# Substitutions in a minibinder against a PadR family regulator

The target is a PadR family transcriptional regulator from Eubacteriales.

Target sequence: MPKKSMENLTESMLYVLMAFHCRPMCGIEVAAFLDTLTKGRVQMGPATLYTILGKFEKEHYLQEIHVEGRKRTYRITERGELAYAQELERLRTCLADAQRLPPPAIPQPESPVTDPTPTPTHAPA

Starting binder: GPSEEEGQFGIEKLAEYEETGELNLSKEEAETFLRWVEENLDTAPFADLLEPTVEQVKAAIARMDQ

A model of the two together, with the target as the first chain:
Amino acid sequence: MPKKSMENLTESMLYVLMAFHCRPMCGIEVAAFLDTLTKGRVQMGPATLYTILGKFEKEHYLQEIHVEGRKRTYRITERGELAYAQELERLRTCLADAQRLPPPAIPQPESPVTDPTPTPTHAPA
Amino acid sequence: GPSEEEGQFGIEKLAEYEETGELNLSKEEAETFLRWVEENLDTAPFADLLEPTVEQVKAAIARMDQ
């Protein structure tokens, strides 16, 4: 039987799985981990995190392993690890494809500069 | 529980407020969704994360008629 395709993850969903790939966490820990890891680039509001966690519980990517007061700690499951690994491989493939592109044309100076070295390589895309 | 739809609606409105600073609801509607969110705080996986935004929405609701 053919395996059912996994849905593509959003960037936020990928980063949430990345956090849990590292270790079990509660919600505050996920937000703090991602802020530190990405130096503030990936920021998710509490409502966004709540929605992603609910989806991941329903998809069985995460499972609750501990409850202490209002803190619920989740771990990534084997199904969640697979989803994480597949998305990383998809992104690696995208990056590899982009790296095979020819570099964009480098603008050349119009003036009659006698320097035999053209403007250095920091113009490529 | 009472209405996953009501809970989801409340979370969506918190997210909109986080993004825009506006509720785009009547005061009565805003009070209603906020109550649904607050009723879920003890069971929500991220209840501690929701509290600051809930307090901001409370303040915004108080300004609607004042």

All structures and binding outcomes here are computed, and none has been measured.

## Gln8→Arg/Phe46→Ser/Asp48→Leu

After these substitutions, predicted affinity is lower, so the starting binder remains the working design. Serine removes a loop ring that lies against target Cys26, Gly27, Tyr50 and Leu53. That is a plausible cost, but Asp48, against target Ile28, and Gln8, grazing target Thr51, change too, and the mutant cannot be placed reliably.

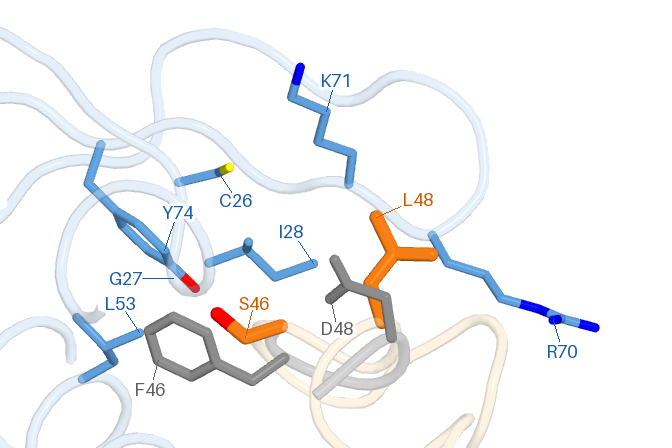
Phe46→Ser/Asp48→Leu near target Cys26, Ile28 and Leu53, with old side chains gray, new ones orange and target residues blue. Each close-up shows one of several predicted models, with close polar atoms joined by dashes; the text goes by what most predictions agree on, which may be fewer bonds.

## Ile11→Arg/Ala44→Leu/Leu49→Ile

Should these substitutions be made, recognition is expected to deteriorate. In the working design, Ile11 and Ala44 touch target Tyr50, while Leu49 sits among target Gly27, Ile28, Pro46 and Leu49. Added charge, bulk or altered branching could each disturb this packing; the mutant's own contacts are uncertain.

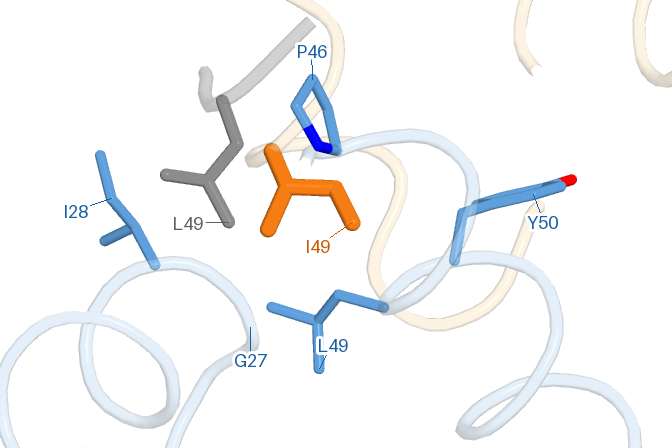
Leu49→Ile among target Gly27, Ile28, Pro46, Leu49 and Tyr50.

## Gly10→Leu

Predicted binding after Gly10→Leu is about on par with the working design, which is retained. Neither residue at this first-helix position holds a target contact. Elsewhere, binder Ala15 and Glu18 pick up target Thr48, while Phe46 leaves target Gly27.

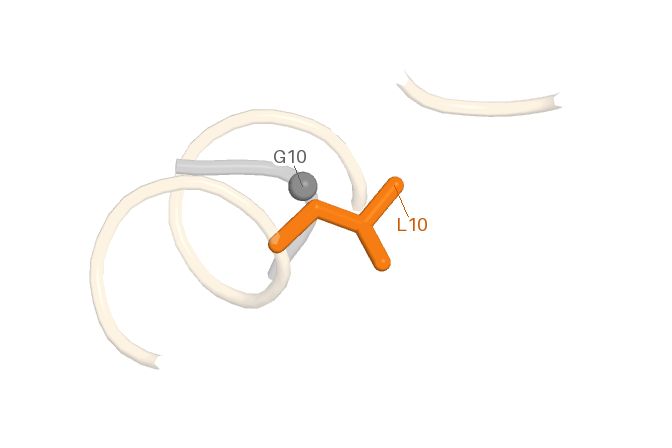
Gly10→Leu, with no target residue near enough to draw.

## Ala15→Ser/Pro45→Ile/Leu49→His

With these substitutions, modelled affinity is lower. Originally, Ala15 brushes target Ala47 and Pro45 rests on target Tyr74. Losing proline may loosen the loop, and polar histidine may suit leucine's nonpolar site poorly, but no dependable complex emerges to distinguish these explanations.

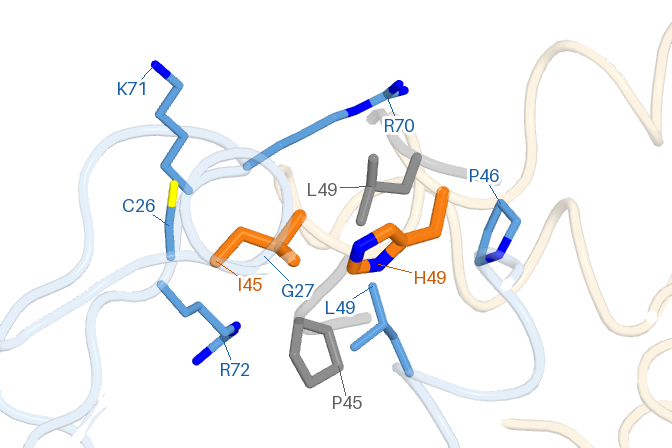
Pro45→Ile/Leu49→His overlaid on the earlier design's pose, near target Pro46, Leu49 and Arg70.

## Leu49→Tyr

If Leu49 becomes tyrosine, recognition is predicted to worsen. The mutant has no reliable placement. The site around target Gly27, Ile28, Pro46 and Leu49 probably lacks room for a rigid ring projecting from the binder's third helix.

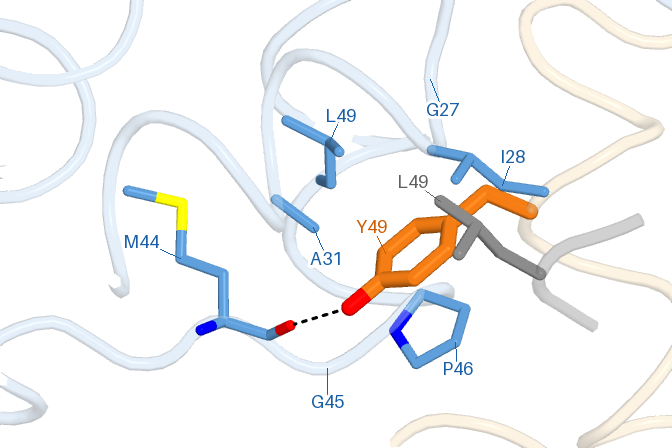
Leu49→Tyr near target Ile28, Ala31, Met44 and Leu49.

## Leu49→Phe

Computed binding after Leu49→Phe is worse than that of the working design. Again the bound arrangement is unresolved. Phenylalanine lacks tyrosine's hydroxyl, so ring size or shape is the likelier shared problem.

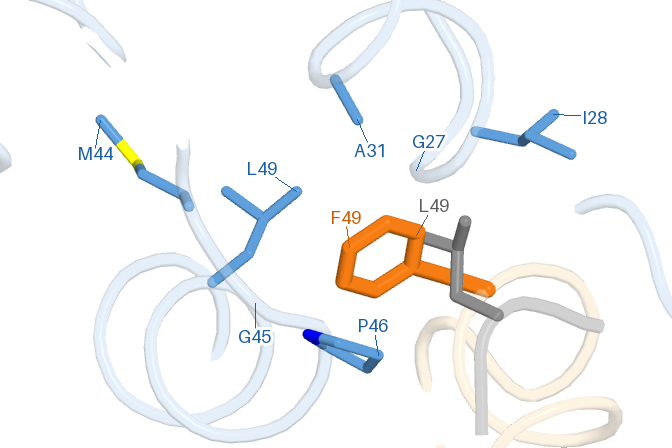
Leu49→Phe near target Ile28, Ala31, Met44 and Leu49.

## Ile11→Tyr/Glu18→Asp/Glu51→Arg

After these substitutions, predicted affinity drops. Glu51 originally forms a salt bridge with target Arg70, which arginine could repel. Aspartate shortens the side chain lying along target Gly45, Pro46 and Ala47, and tyrosine adds bulk beside target Tyr50. The new contacts are uncertain, and no single cause is isolated.

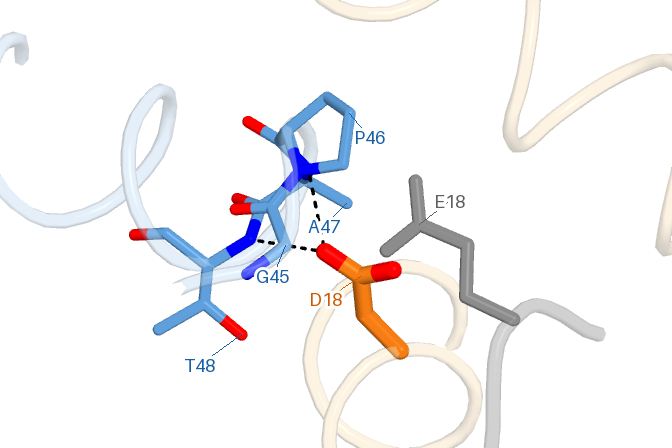
Glu18→Asp beside target Gly45, Pro46, Ala47 and Thr48.

## Ile11→Phe/Glu18→Leu/Ala47→Asp

Should these substitutions be made, modelled recognition will decline. Binder Ala47 touches target Arg70, so aspartate might offer a charge pair, yet the mutant finds no convincing fit. Phenylalanine may crowd target Ala47 and Tyr50, or the Glu18 carboxylate may be missed.

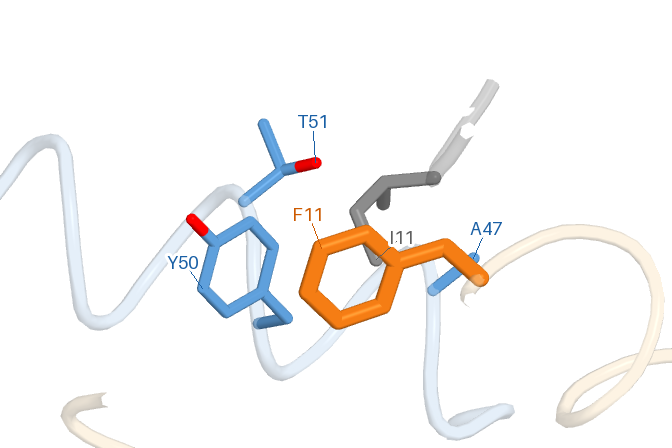
Ile11→Phe beside target Ala47, Tyr50 and Thr51.

## Leu50→Glu

Predicted binding after Leu50→Glu falls below that of the working design. Leucine, on the third helix, covers target Ala47. The mutant's placement is uncertain, but a carboxylate is probably a poor partner for that methyl group.

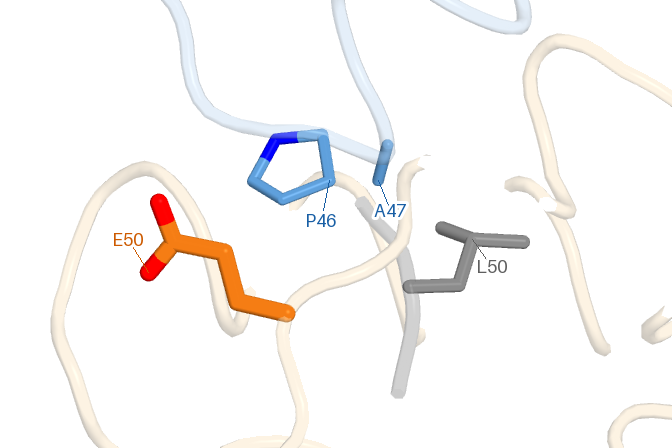
Leu50→Glu overlaid on the earlier design's pose, beside target Pro46 and Ala47.

## Asp42→Glu

After Asp42→Glu, computed affinity is about the same, and the substitution is not kept. The longer loop side chain loses the salt bridge to target Arg70. Binder Phe46 also leaves target Tyr50, while Asp48 gains a hydrogen bond to the target Gly27 backbone, possibly compensating.

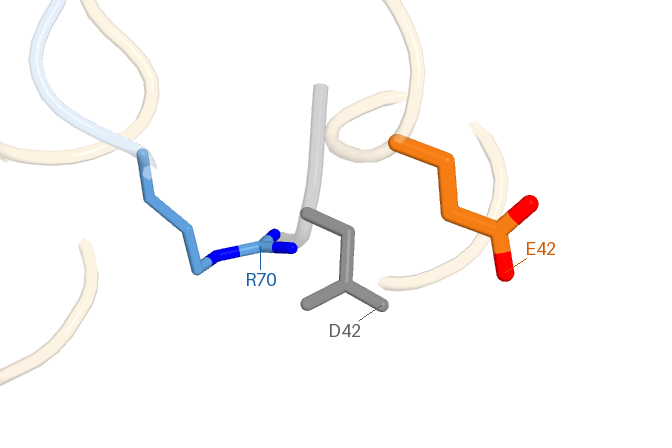
Asp42→Glu near target Arg70.

## Gly10→Leu/Pro45→Asp/Leu49→Met

With these substitutions, recognition is expected to continue essentially unaltered, so the working design stands. Flexible methionine keeps leucine's partners at position 49. Position 45 trades target Tyr74 for Lys71 and Arg72, and Leu10 makes no lasting contact. Binder Asp42 and Glu51 lose their bridges to target Arg70 and Asp48 leaves target Ile28, while Ala15 and Glu18 gain target Thr48. The bridges therefore seem replaceable.

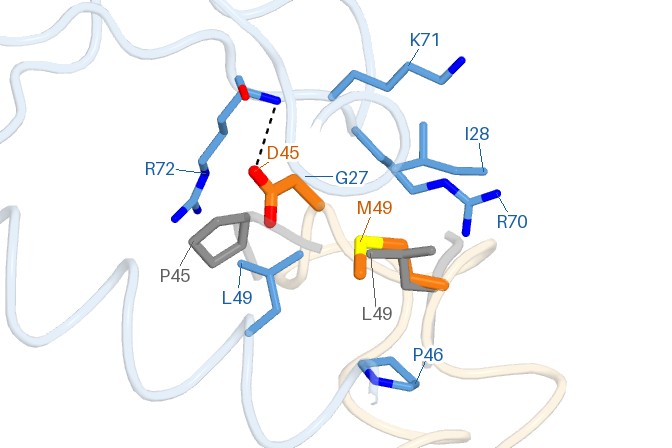
Pro45→Asp/Leu49→Met near target Ile28, Pro46, Lys71 and Arg72.

## Asp42→Tyr/Phe46→Ile/Leu50→Tyr

Modelled binding of this mutant is worse than that of the working design. It removes an acid facing target Arg70 and a ring facing target Tyr50 and Leu53, and adds bulk over target Ala47. Any of these could matter, and no trustworthy complex results.

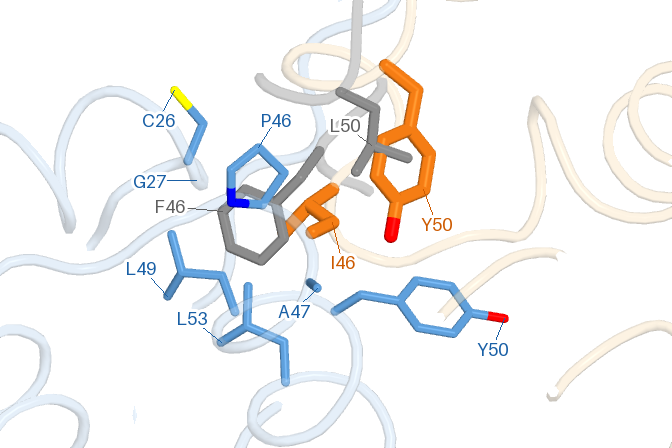
Phe46→Ile/Leu50→Tyr near target Ala47, Tyr50 and Leu53.

## Glu18→Ile

After Glu18→Ile, predicted affinity is lower. Glutamate lies along target Gly45, Pro46 and Ala47 at the start of a helix, where exposed backbone amides generally favor an acid. Isoleucine cannot accept their hydrogen bonds, a plausible explanation although its own position is unresolved.

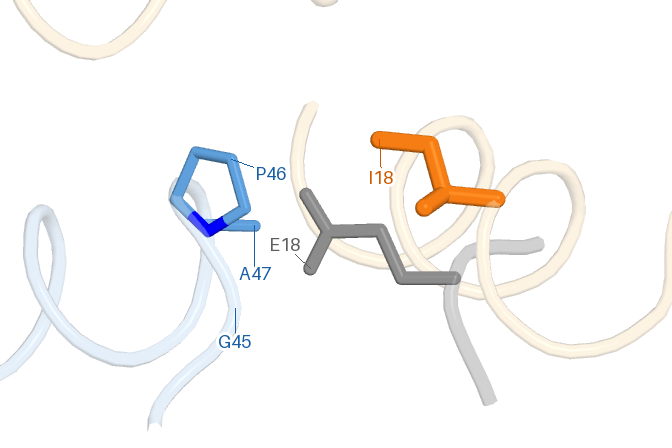
Glu18→Ile beside target Gly45, Pro46 and Ala47.

## Ala30→Leu

Should Ala30 become leucine, recognition is predicted to improve greatly, and this mutant becomes the working design. Neither residue at this second-helix position steadily touches the target. Elsewhere, Ala15 packs against target Thr48, Glu18 hydrogen-bonds to it, and Asp48 reaches target Cys26, while Phe46 leaves target Gly27.

These contacts do not explain so large a gain, since those with target Thr48 also appear in neutral mutants. Leucine may instead fill the binder's core and steady its helices.

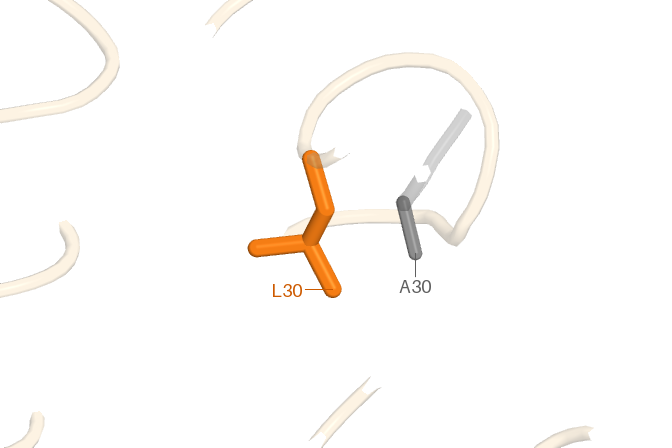
Ala30→Leu, with no target residue close enough to show.

## Leu49→Asp

Computed binding after Leu49→Asp is far worse than that of the new working design. Leucine nestles against target Gly27, Ile28, Pro46, Leu49 and Tyr50, whereas aspartate only skims the surface. Binder Asp42 loses target Arg70 and Arg72, and Phe46 loses target Leu53. Neighboring residues pick up those arginines, but apparently cannot offset a charge at a nonpolar site.

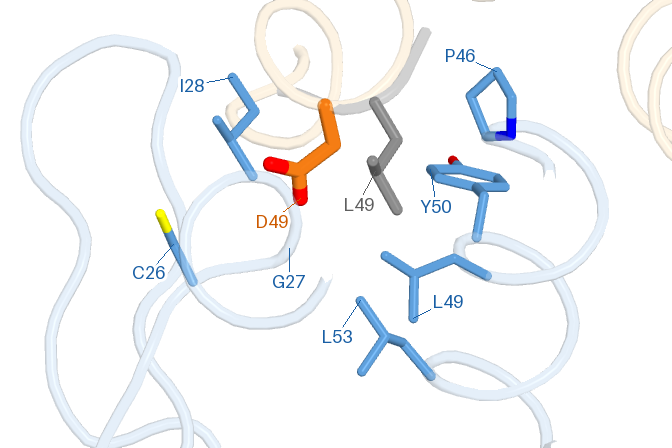
Leu49→Asp near target Gly27, Ile28, Pro46, Leu49 and Tyr50.

## Asp42→Glu/Phe46→Pro/Leu49→Met

After these substitutions, expected affinity is lower. Phe46 in the working design touches target Tyr50, Leu53, Leu62 and Tyr74; proline reaches only Tyr50 and Arg72 there. Glu42 loses the bridge to target Arg70, and Met49 misses target Ile28. Both appeared in neutral mutants earlier, which points toward proline without isolating it.

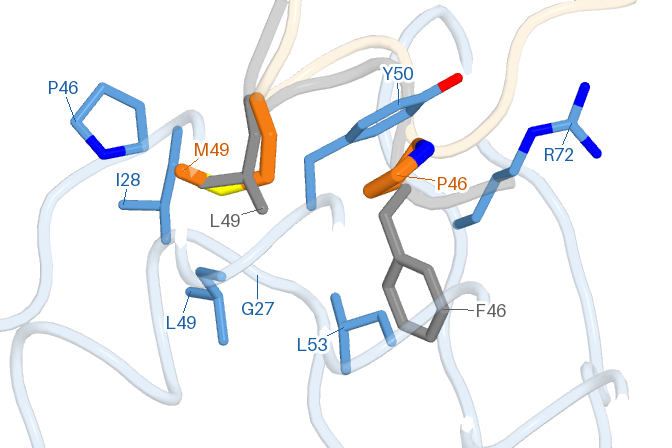
Phe46→Pro/Leu49→Met near target Ile28, Tyr50, Leu53 and Arg72.

## Thr43→Lys/Phe46→Tyr/Thr53→Met

With these substitutions, recognition is predicted to improve, and all are carried forward. Tyr46 keeps ring contacts with target Tyr50, Leu53 and Tyr74, exchanges Leu62 for Gly54, and hydrogen-bonds to target Glu57 and the Leu53 backbone. On the third helix, Met53 lies against target Pro46, Ala47 and Tyr50, where threonine scarcely reached. Lys43, like its predecessor, only grazes target Arg72.

Binder Ala47 and Asp48 also gain target Arg70, while Ala15, Asp42 and Asp48 lose contacts with target Thr48, Arg72 and Cys26, respectively. Tyrosine's hydroxyl and methionine's reach both plausibly help, but neither is tested alone.

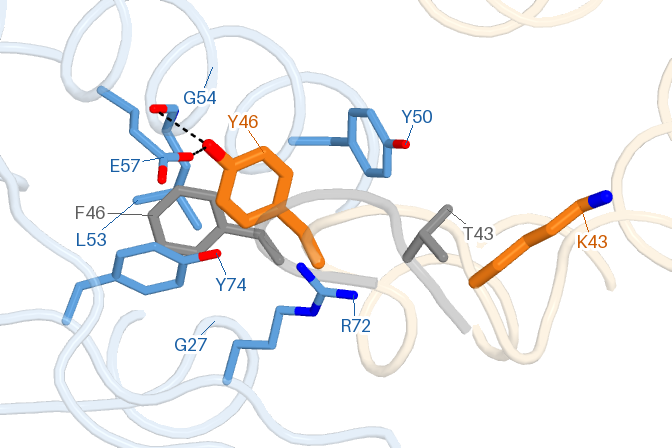
Thr43→Lys/Phe46→Tyr near target Tyr50, Leu53, Glu57, Arg72 and Tyr74.

## Ala30→Leu/Thr43→Lys/Phe46→Tyr/Thr53→Met

The best design overall combines these substitutions. Its predicted binding is far better than the starting binder's, and its interface is modelled with confidence.

Final sequence: GPSEEEGQFGIEKLAEYEETGELNLSKEELETFLRWVEENLDKAPYADLLEPMVEQVKAAIARMDQ

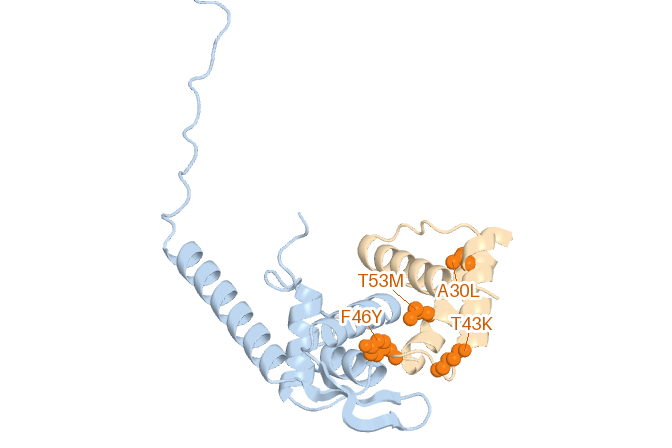
The final complex, with the target pale blue, the binder pale orange and substituted side chains as orange spheres.

The predictions favor a binder that covers the target helix bearing Pro46, Ala47 and Tyr50 with nonpolar side chains. Binder position 49 has the clearest preference: leucine fits, methionine is tolerated in one combination, and aromatic rings or aspartate are best avoided. Ile11, Leu50 and Met53 extend this packing, and an acid at 50 is disfavored. Position 46 appears to want an aromatic ring, with tyrosine also reaching target Glu57, though that evidence comes entirely from combined substitutions.

Around this patch, the predictions favor Glu18 over a hydrophobic replacement, consistent with its hydrogen bonds to target Ala47 and Thr48. Binder Asp48 bonds to the target backbone at Gly27 and Ile28, while the bridges from Asp42 and Glu51 to target Arg70 look more negotiable. Away from the interface, they strongly favor leucine over alanine at binder position 30.